# Fitting a helical minibinder to H/ACA ribonucleoprotein complex subunit 2

How do we cover a surface where greasy side chains lie beside charges and backbone polar groups? Burying hydrocarbon is favorable, but a polar group stripped of water needs a new partner. That is the problem at this site on H/ACA ribonucleoprotein complex subunit 2, from flowering plants (Mesangiospermae).

Here is the target: MTLKKGANEATKTLNRGISEFVVMAADAEPLEILLHLPLLAEDKNVPYVFVPSKQALGRACGVTRPVIACSVTSNEASQLKSQIQQLKDAIEKLLI

And here is the 64-residue starting binder: PTEALKKARSLLKIVIEAAKKPLKKIKKSSGSDDSDDEADELKEIITFLSKILKEIEEEILERQ

Backbone model:
Amino acid sequence: MTLKKGANEATKTLNRGISEFVVMAADAEPLEILLHLPLLAEDKNVPYVFVPSKQALGRACGVTRPVIACSVTSNEASQLKSQIQQLKDAIEKLLI
Amino acid sequence: PTEALKKARSLLKIVIEAAKKPLKKIKKSSGSDDSDDEADELKEIITFLSKILKEIEEEILERQ
Repeated sequence: MTLKKGANEATKTLNRGISEFVVMAADAEPLEILLHLPLLAEDKNVPYVFVPSKQALGRACGVTRPVIACSVTSNEASQLKSQIQQLKDAIEKLLI
Repeated sequence: PTEALKKARSLLKIVIEAAKKPLKKIKKSSGSDDSDDEADELKEIITFLSKILKEIEEEILERQ
């Protein structure tokens, strides 16, 4: 299970179907990212959340630069698959 | 917007708690180099999610 940092990496992981969870910054630039990534995540059935600041997301990712999007990815050896499924189930119930 | 933040808070709490169980399993099976790599990656994820949860909780308080 790996943290991919950046909008390009998040997009790639969503397109490849390996993303389990996406975090985006609500103040992201360009605004097109805020339109594109949520729609792509919904199309792929991937849960996502927003944080208020790209600086805060960057600090959470362990980098000194702002980060506008992150993707938590799974690999085939992940031991979190059942927990990720519980998360997906919970998100589907909360989206109503 | 505050309701969306509360949803994110609830989801993150669930994911963080769920991530702690496999971390304990990996540590219990310690002695393998593969286990160290998985434990480090899982620790990074837990740390990341905990910081995100903290930011969301602070934003909720500011909006109250």

Structures and binding effects alike are computed here, not measured. The starting binder has no reliably modelled position on the target. We compare each mutant with the parent sequence, the best design so far, and every mutation is in the binder.

## Leu5 to Tyr, Val15 to Phe

Bearing these mutations, the binder is predicted to bind more strongly. A defined pose emerges: on the first helix, Tyr5 meets target Val51 and Pro52, while Phe15 meets target Met1, Phe21 and Leu87. The larger rings plausibly bury more nonpolar surface, though we cannot divide the credit. We keep both.

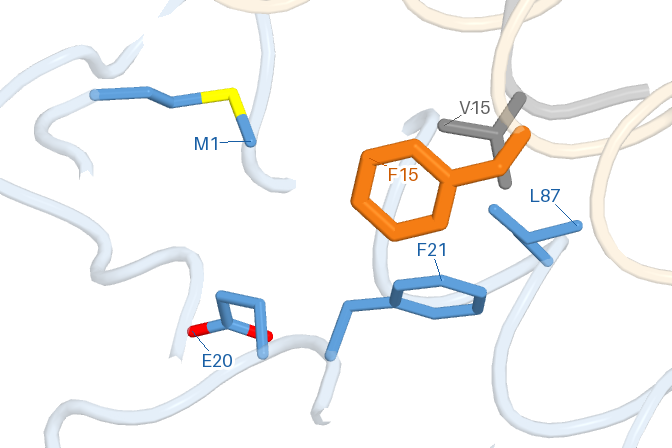
Val15 to Phe, old side chain gray and new orange, with target Met1, Phe21 and Leu87 in blue. The close-ups each come from a single predicted structure, whose polar contacts are dashed; the text goes by what most predictions agree on, which may be fewer bonds.

## Tyr5 to Val, Leu49 to Glu

The binding prediction for this pair is a large loss. The pose becomes uncertain. Valine may not reach target Val51 and Pro52, while glutamate puts charge where Leu49, on the second helix, rests against target Phe21.

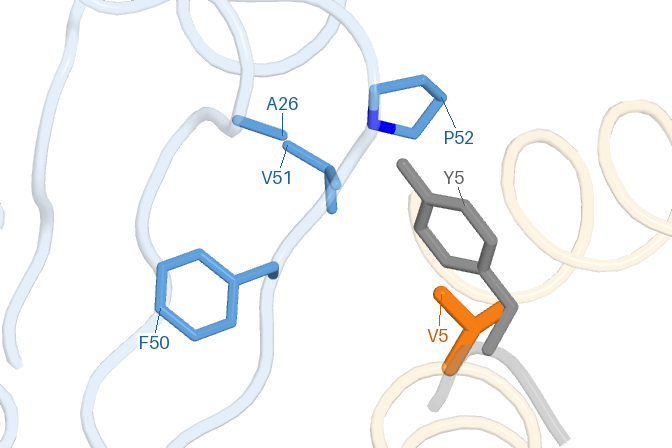
Tyr5 to Val, overlaid on the parent pose near target Val51 and Pro52.

## Glu38 to Lys, Leu49 to Glu

With these mutations, the binder is expected to bind far less avidly. Again, no dependable pose appears. Glu38 only grazes target Ala77 and Gln79, so suspicion falls on the recurring Glu49, although it is never tested alone.

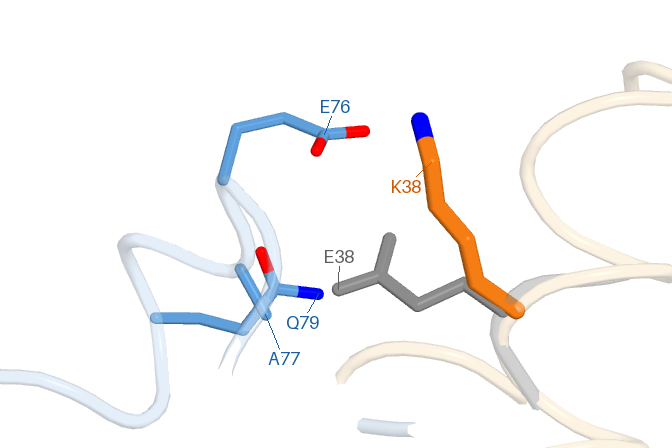
Glu38 to Lys, overlaid on the parent pose near target Ala77 and Gln79.

## Glu41 to Asp, Ile45 to Lys

With this pair included, predicted binding tracks the parent sequence closely. Asp41 hydrogen-bonds to target Asn75. Lys45 gives up isoleucine's contacts with target Met1 and Leu3 for a salt bridge to target Glu20 and a hydrogen bond to the target's Thr73 backbone. Gains and losses may cancel, and the parent sequence stays.

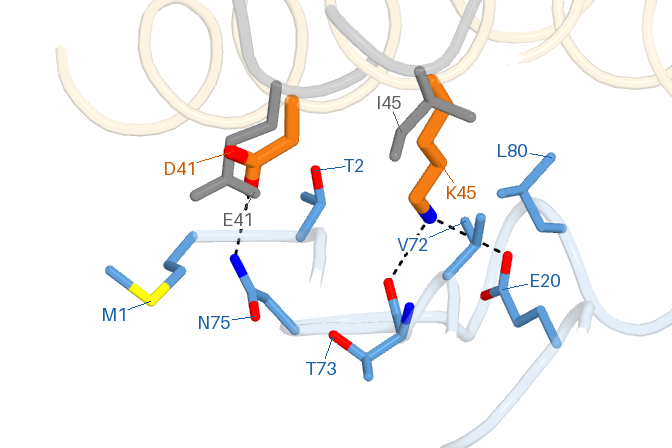
Glu41 to Asp and Ile45 to Lys, with target Glu20, Thr73 and Asn75.

## Phe15 to Leu, Glu59 to Asp

Once these mutations are made, the modelled interaction is weakened. Leu15 touches target Ile84 in place of the ring's partners, including target Phe21, and Asp59 loses target Pro52. Both replacements may lack the necessary reach.

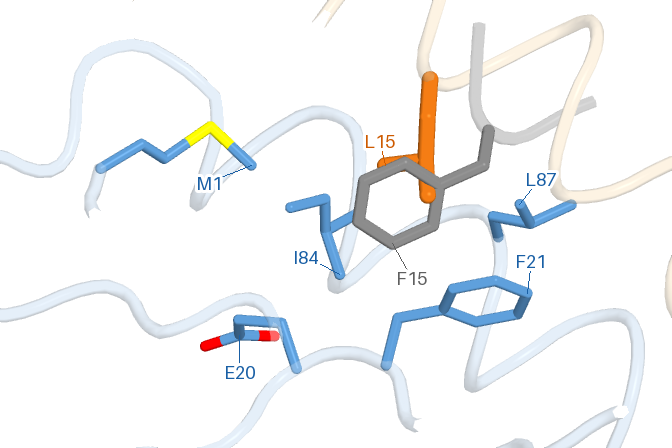
Phe15 to Leu, with target Met1, Phe21, Ile84 and Leu87.

## Lys21 to Leu, Phe48 to Ile

This mutant is predicted to bind much less strongly. It cannot be placed reliably. In the parent sequence, Lys21 has no lasting partner, but Phe48 fills a pocket of target Leu3, Val23, Leu57, Ala60, Cys61, Cys70 and Val72. The smaller, branched isoleucine probably fills it poorly.

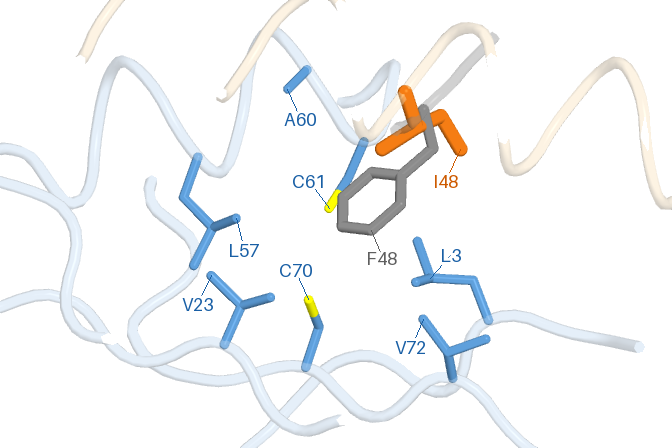
Phe48 to Ile, among target Leu3, Val23, Leu57 and Val72.

## Leu11 to Val, Glu38 to Phe, Phe48 to Asp

The computed verdict is a large loss. No clear pose survives. Aspartate in the greasy Phe48 pocket is the likeliest cause, although shortening Leu11, which touches target Val49 and Ile91, or replacing peripheral Glu38 could contribute.

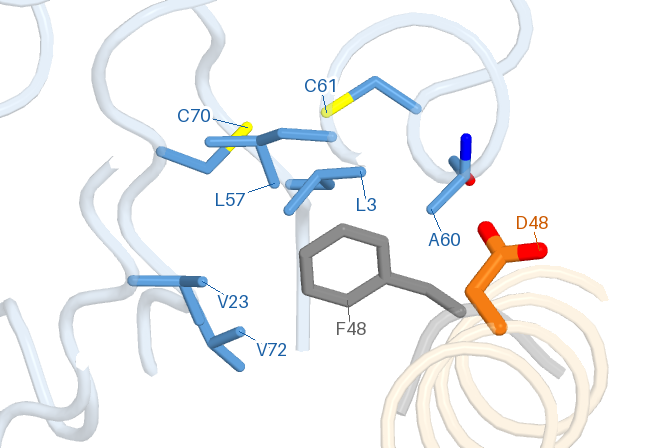
Phe48 to Asp, overlaid on the parent pose among target Val23, Leu57 and Val72.

## Ala19 to Leu, Pro22 to Gln

With these mutations, the binder is expected to bind more avidly. Leu19 reaches target Met1, which alanine does not. Gln22 keeps target Leu80 but loses target Gln83. Added packing may help, as may removing a proline from a helix. Both carry forward.

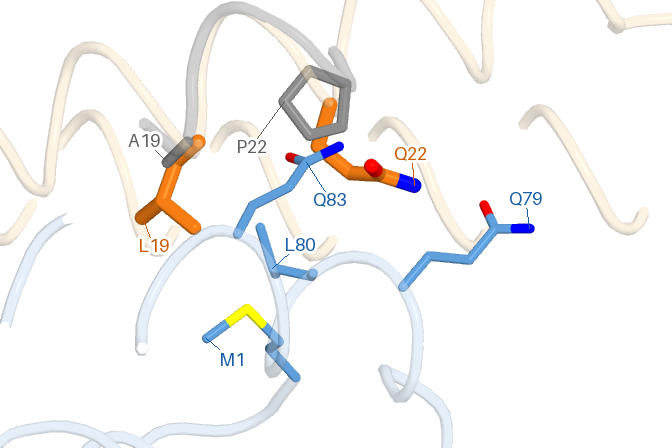
Ala19 to Leu and Pro22 to Gln, with target Met1, Leu80 and Gln83.

## Phe15 to His, Glu41 to Leu

Carrying this pair, the binder is predicted to fall far short of the parent sequence. Its placement becomes unreliable. Glu41 only brushes target Met1, whereas Phe15 now lies against target Phe21 and Ile84, where the more polar histidine may be ill suited.

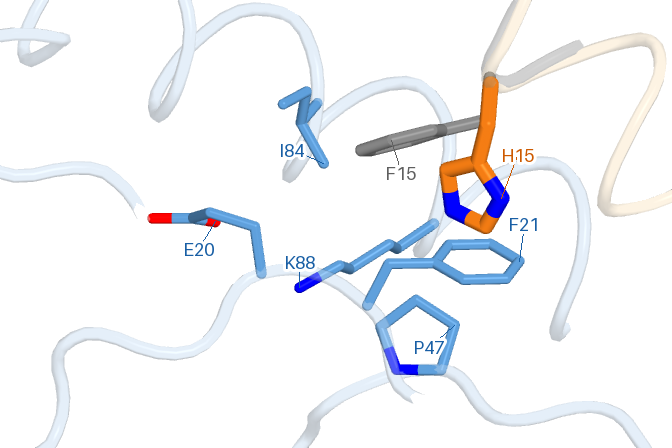
Phe15 to His, overlaid on the parent pose near target Phe21 and Ile84.

## Leu11 to Val, Lys25 to Arg

Once these mutations are made, the predicted interaction is preserved. Val11 keeps target Phe21 and Ile91 while exchanging target Pro47 for Val49. Arg25 adds a hydrogen bond to target Gln83 without evident benefit, and we adopt neither.

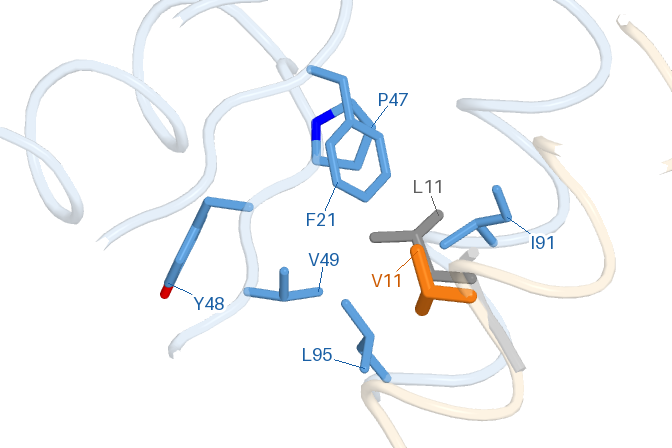
Leu11 to Val, with target Phe21, Pro47, Val49 and Ile91.

## Asp33 to Ala, Ile45 to Lys, Lys51 to Ala

Bearing these mutations, the binder is modelled to bind more strongly. Lys45 again pairs with target Glu20 and the Thr73 backbone, and binder Glu44 gains a hydrogen bond to target Thr2. Position 33 stays off the interface, and Ala51 touches target Ala60 more lightly than lysine does.

Since Lys45 brings no net gain alongside Asp41, context seems to matter; perhaps the alanines steady the helix. All three join the parent sequence.

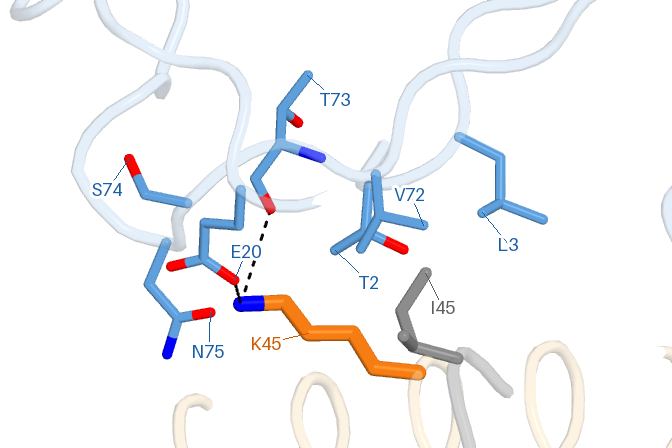
Ile45 to Lys, with target Thr2, Glu20, Val72 and Thr73.

## Leu11 to Ile, Glu55 to Ile

The binding prediction here is a gain. Ile11 keeps target Phe21 but loses target Pro47. Position 55 surrenders a salt bridge to target Arg59 and extends its packing from target Ala56 to Val51 and Pro52. That nonpolar patch may repay burial better than the ion pair does. We keep both mutations.

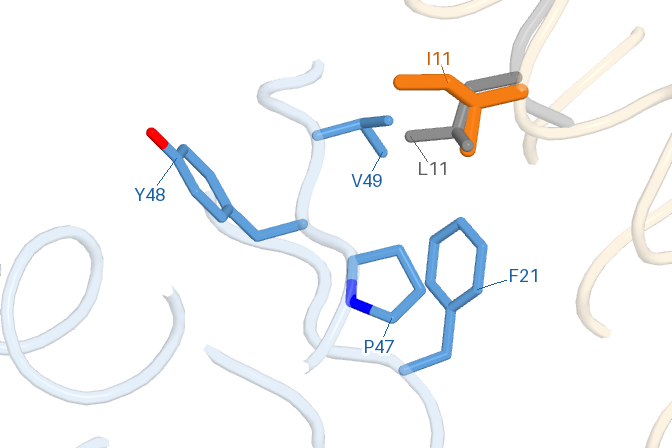
Leu11 to Ile, with target Phe21 and Pro47.

## Pro1 to Ser, Ile11 to Arg

With this pair, the binder is expected to bind much as before. Position 1 remains without a steady partner. Arg11 lies against target Phe21 and Pro47, presumably using its hydrocarbon stem, and hydrogen-bonds to the target's Tyr48 backbone. Neither is retained.

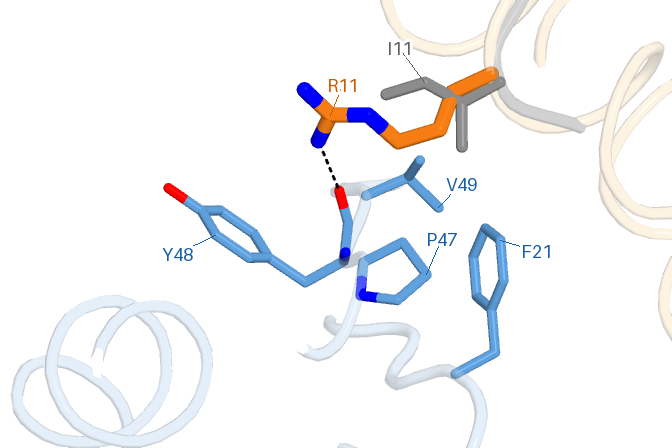
Ile11 to Arg, with target Phe21, Pro47 and Tyr48.

## Ile11 to Arg, Leu49 to Phe

With both included, predicted binding falls far below that of the parent sequence. Arg11 bonds to the target's Tyr48 backbone but leaves target Phe21, while Phe49 contacts target Phe21 and Val72. Binder Glu41 and Glu44 both lose target Thr2, suggesting that the bulkier pair shifts the interface.

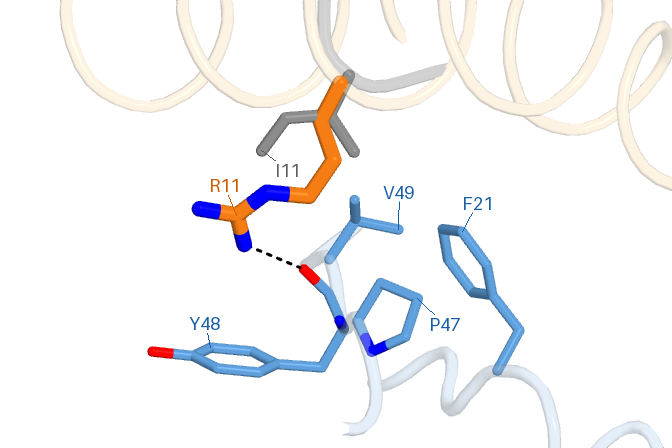
Ile11 to Arg, near target Phe21, Tyr48 and Val49.

## Glu41 to Asp, Leu49 to Phe

Once these mutations are made, the computed interaction holds about level. Phe49 again adds target Val72, and Asp41 trades a hydrogen bond to target Asn75 for one to the target's Met1 backbone. So Phe49 and Arg11 each appear tolerable, and the preceding loss probably reflects their combination. The parent sequence stands.

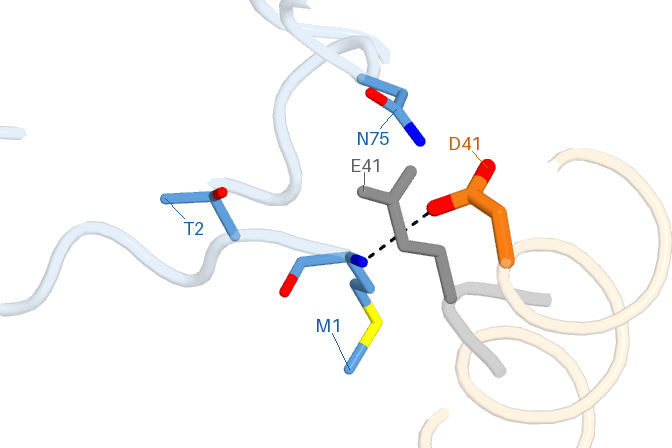
Glu41 to Asp, with target Met1, Thr2 and Asn75.

## Lys45 to Arg, Ile55 to Met

This mutant is predicted to bind far less strongly. Arg45 keeps the bond to the target's Thr73 backbone but loses target Glu20 and Val72. Met55 retains only target Ala56. Shape seems to matter even when charge and greasiness are conserved, though either mutation could be responsible.

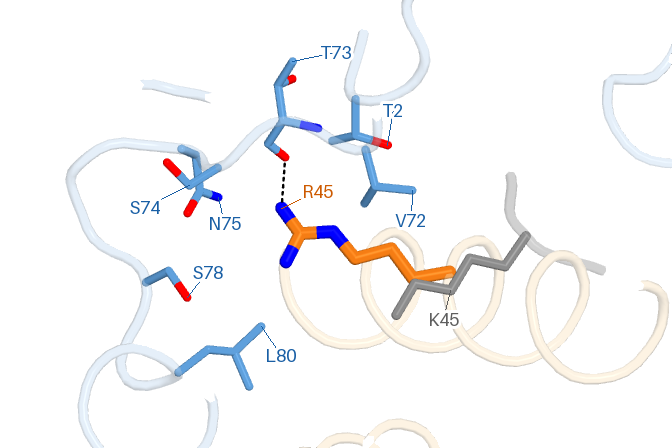
Lys45 to Arg, with target Thr2, Val72 and Thr73.

## Asp37 to Ala, Glu41 to Asp

The binding prediction is essentially no change. Position 37 has no regular partner either way, and Asp41 hydrogen-bonds to target Thr2 instead of Asn75, apparently an even exchange. We keep neither.

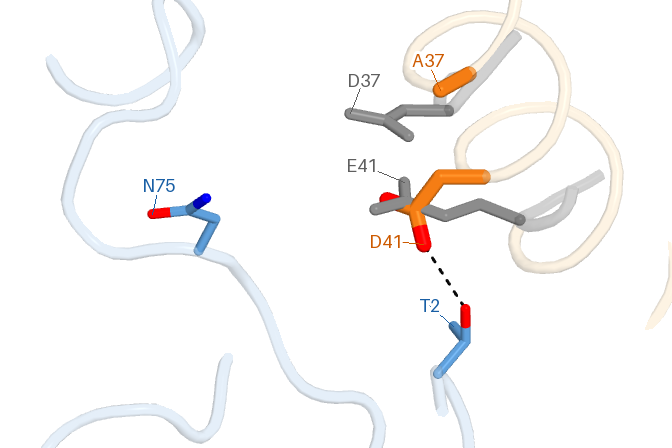
Asp37 to Ala and Glu41 to Asp, with target Thr2 and Asn75.

## What this target wants from a binder

The best design overall is the mutant that introduces Ile11 and Ile55: PTEAYKKARSILKIFIEALKKQLKKIKKSSGSADSDDEADELKEKITFLSAILKIIEEEILERQ

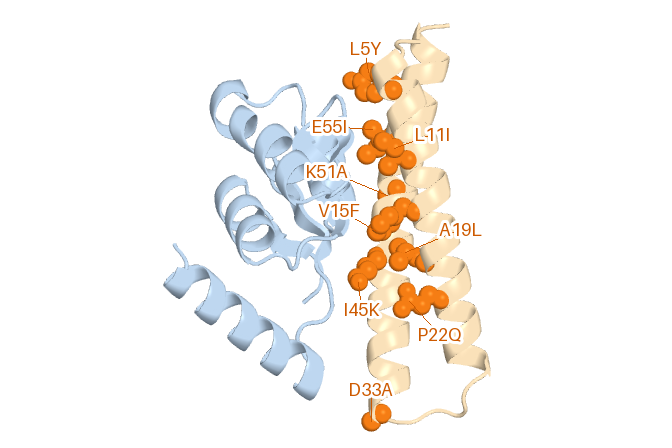
The final complex, target pale blue and binder pale orange, with side chains that differ from the start as orange spheres.

It has a confidently modelled interface and is predicted to bind far better than the start. The predictions favor an aromatic core: binder Phe48 in the pocket around target Val23 and Leu57, and binder Phe15 and Leu49 against target Phe21. They favor binder Tyr5 and Ile55 over the patch around target Pro52. At the polar edge, they favor binder Lys45 facing target Glu20, with hydrogen-bonding side chains at binder positions 41 and 44. Binder position 11 is more permissive.

Because the mutations come in groups, the cautions are inferences: avoid shrinking Phe15 or Phe48, putting charge at 48 or 49, combining Arg11 with Phe49, or assuming that similar residues are interchangeable at 45 and 55.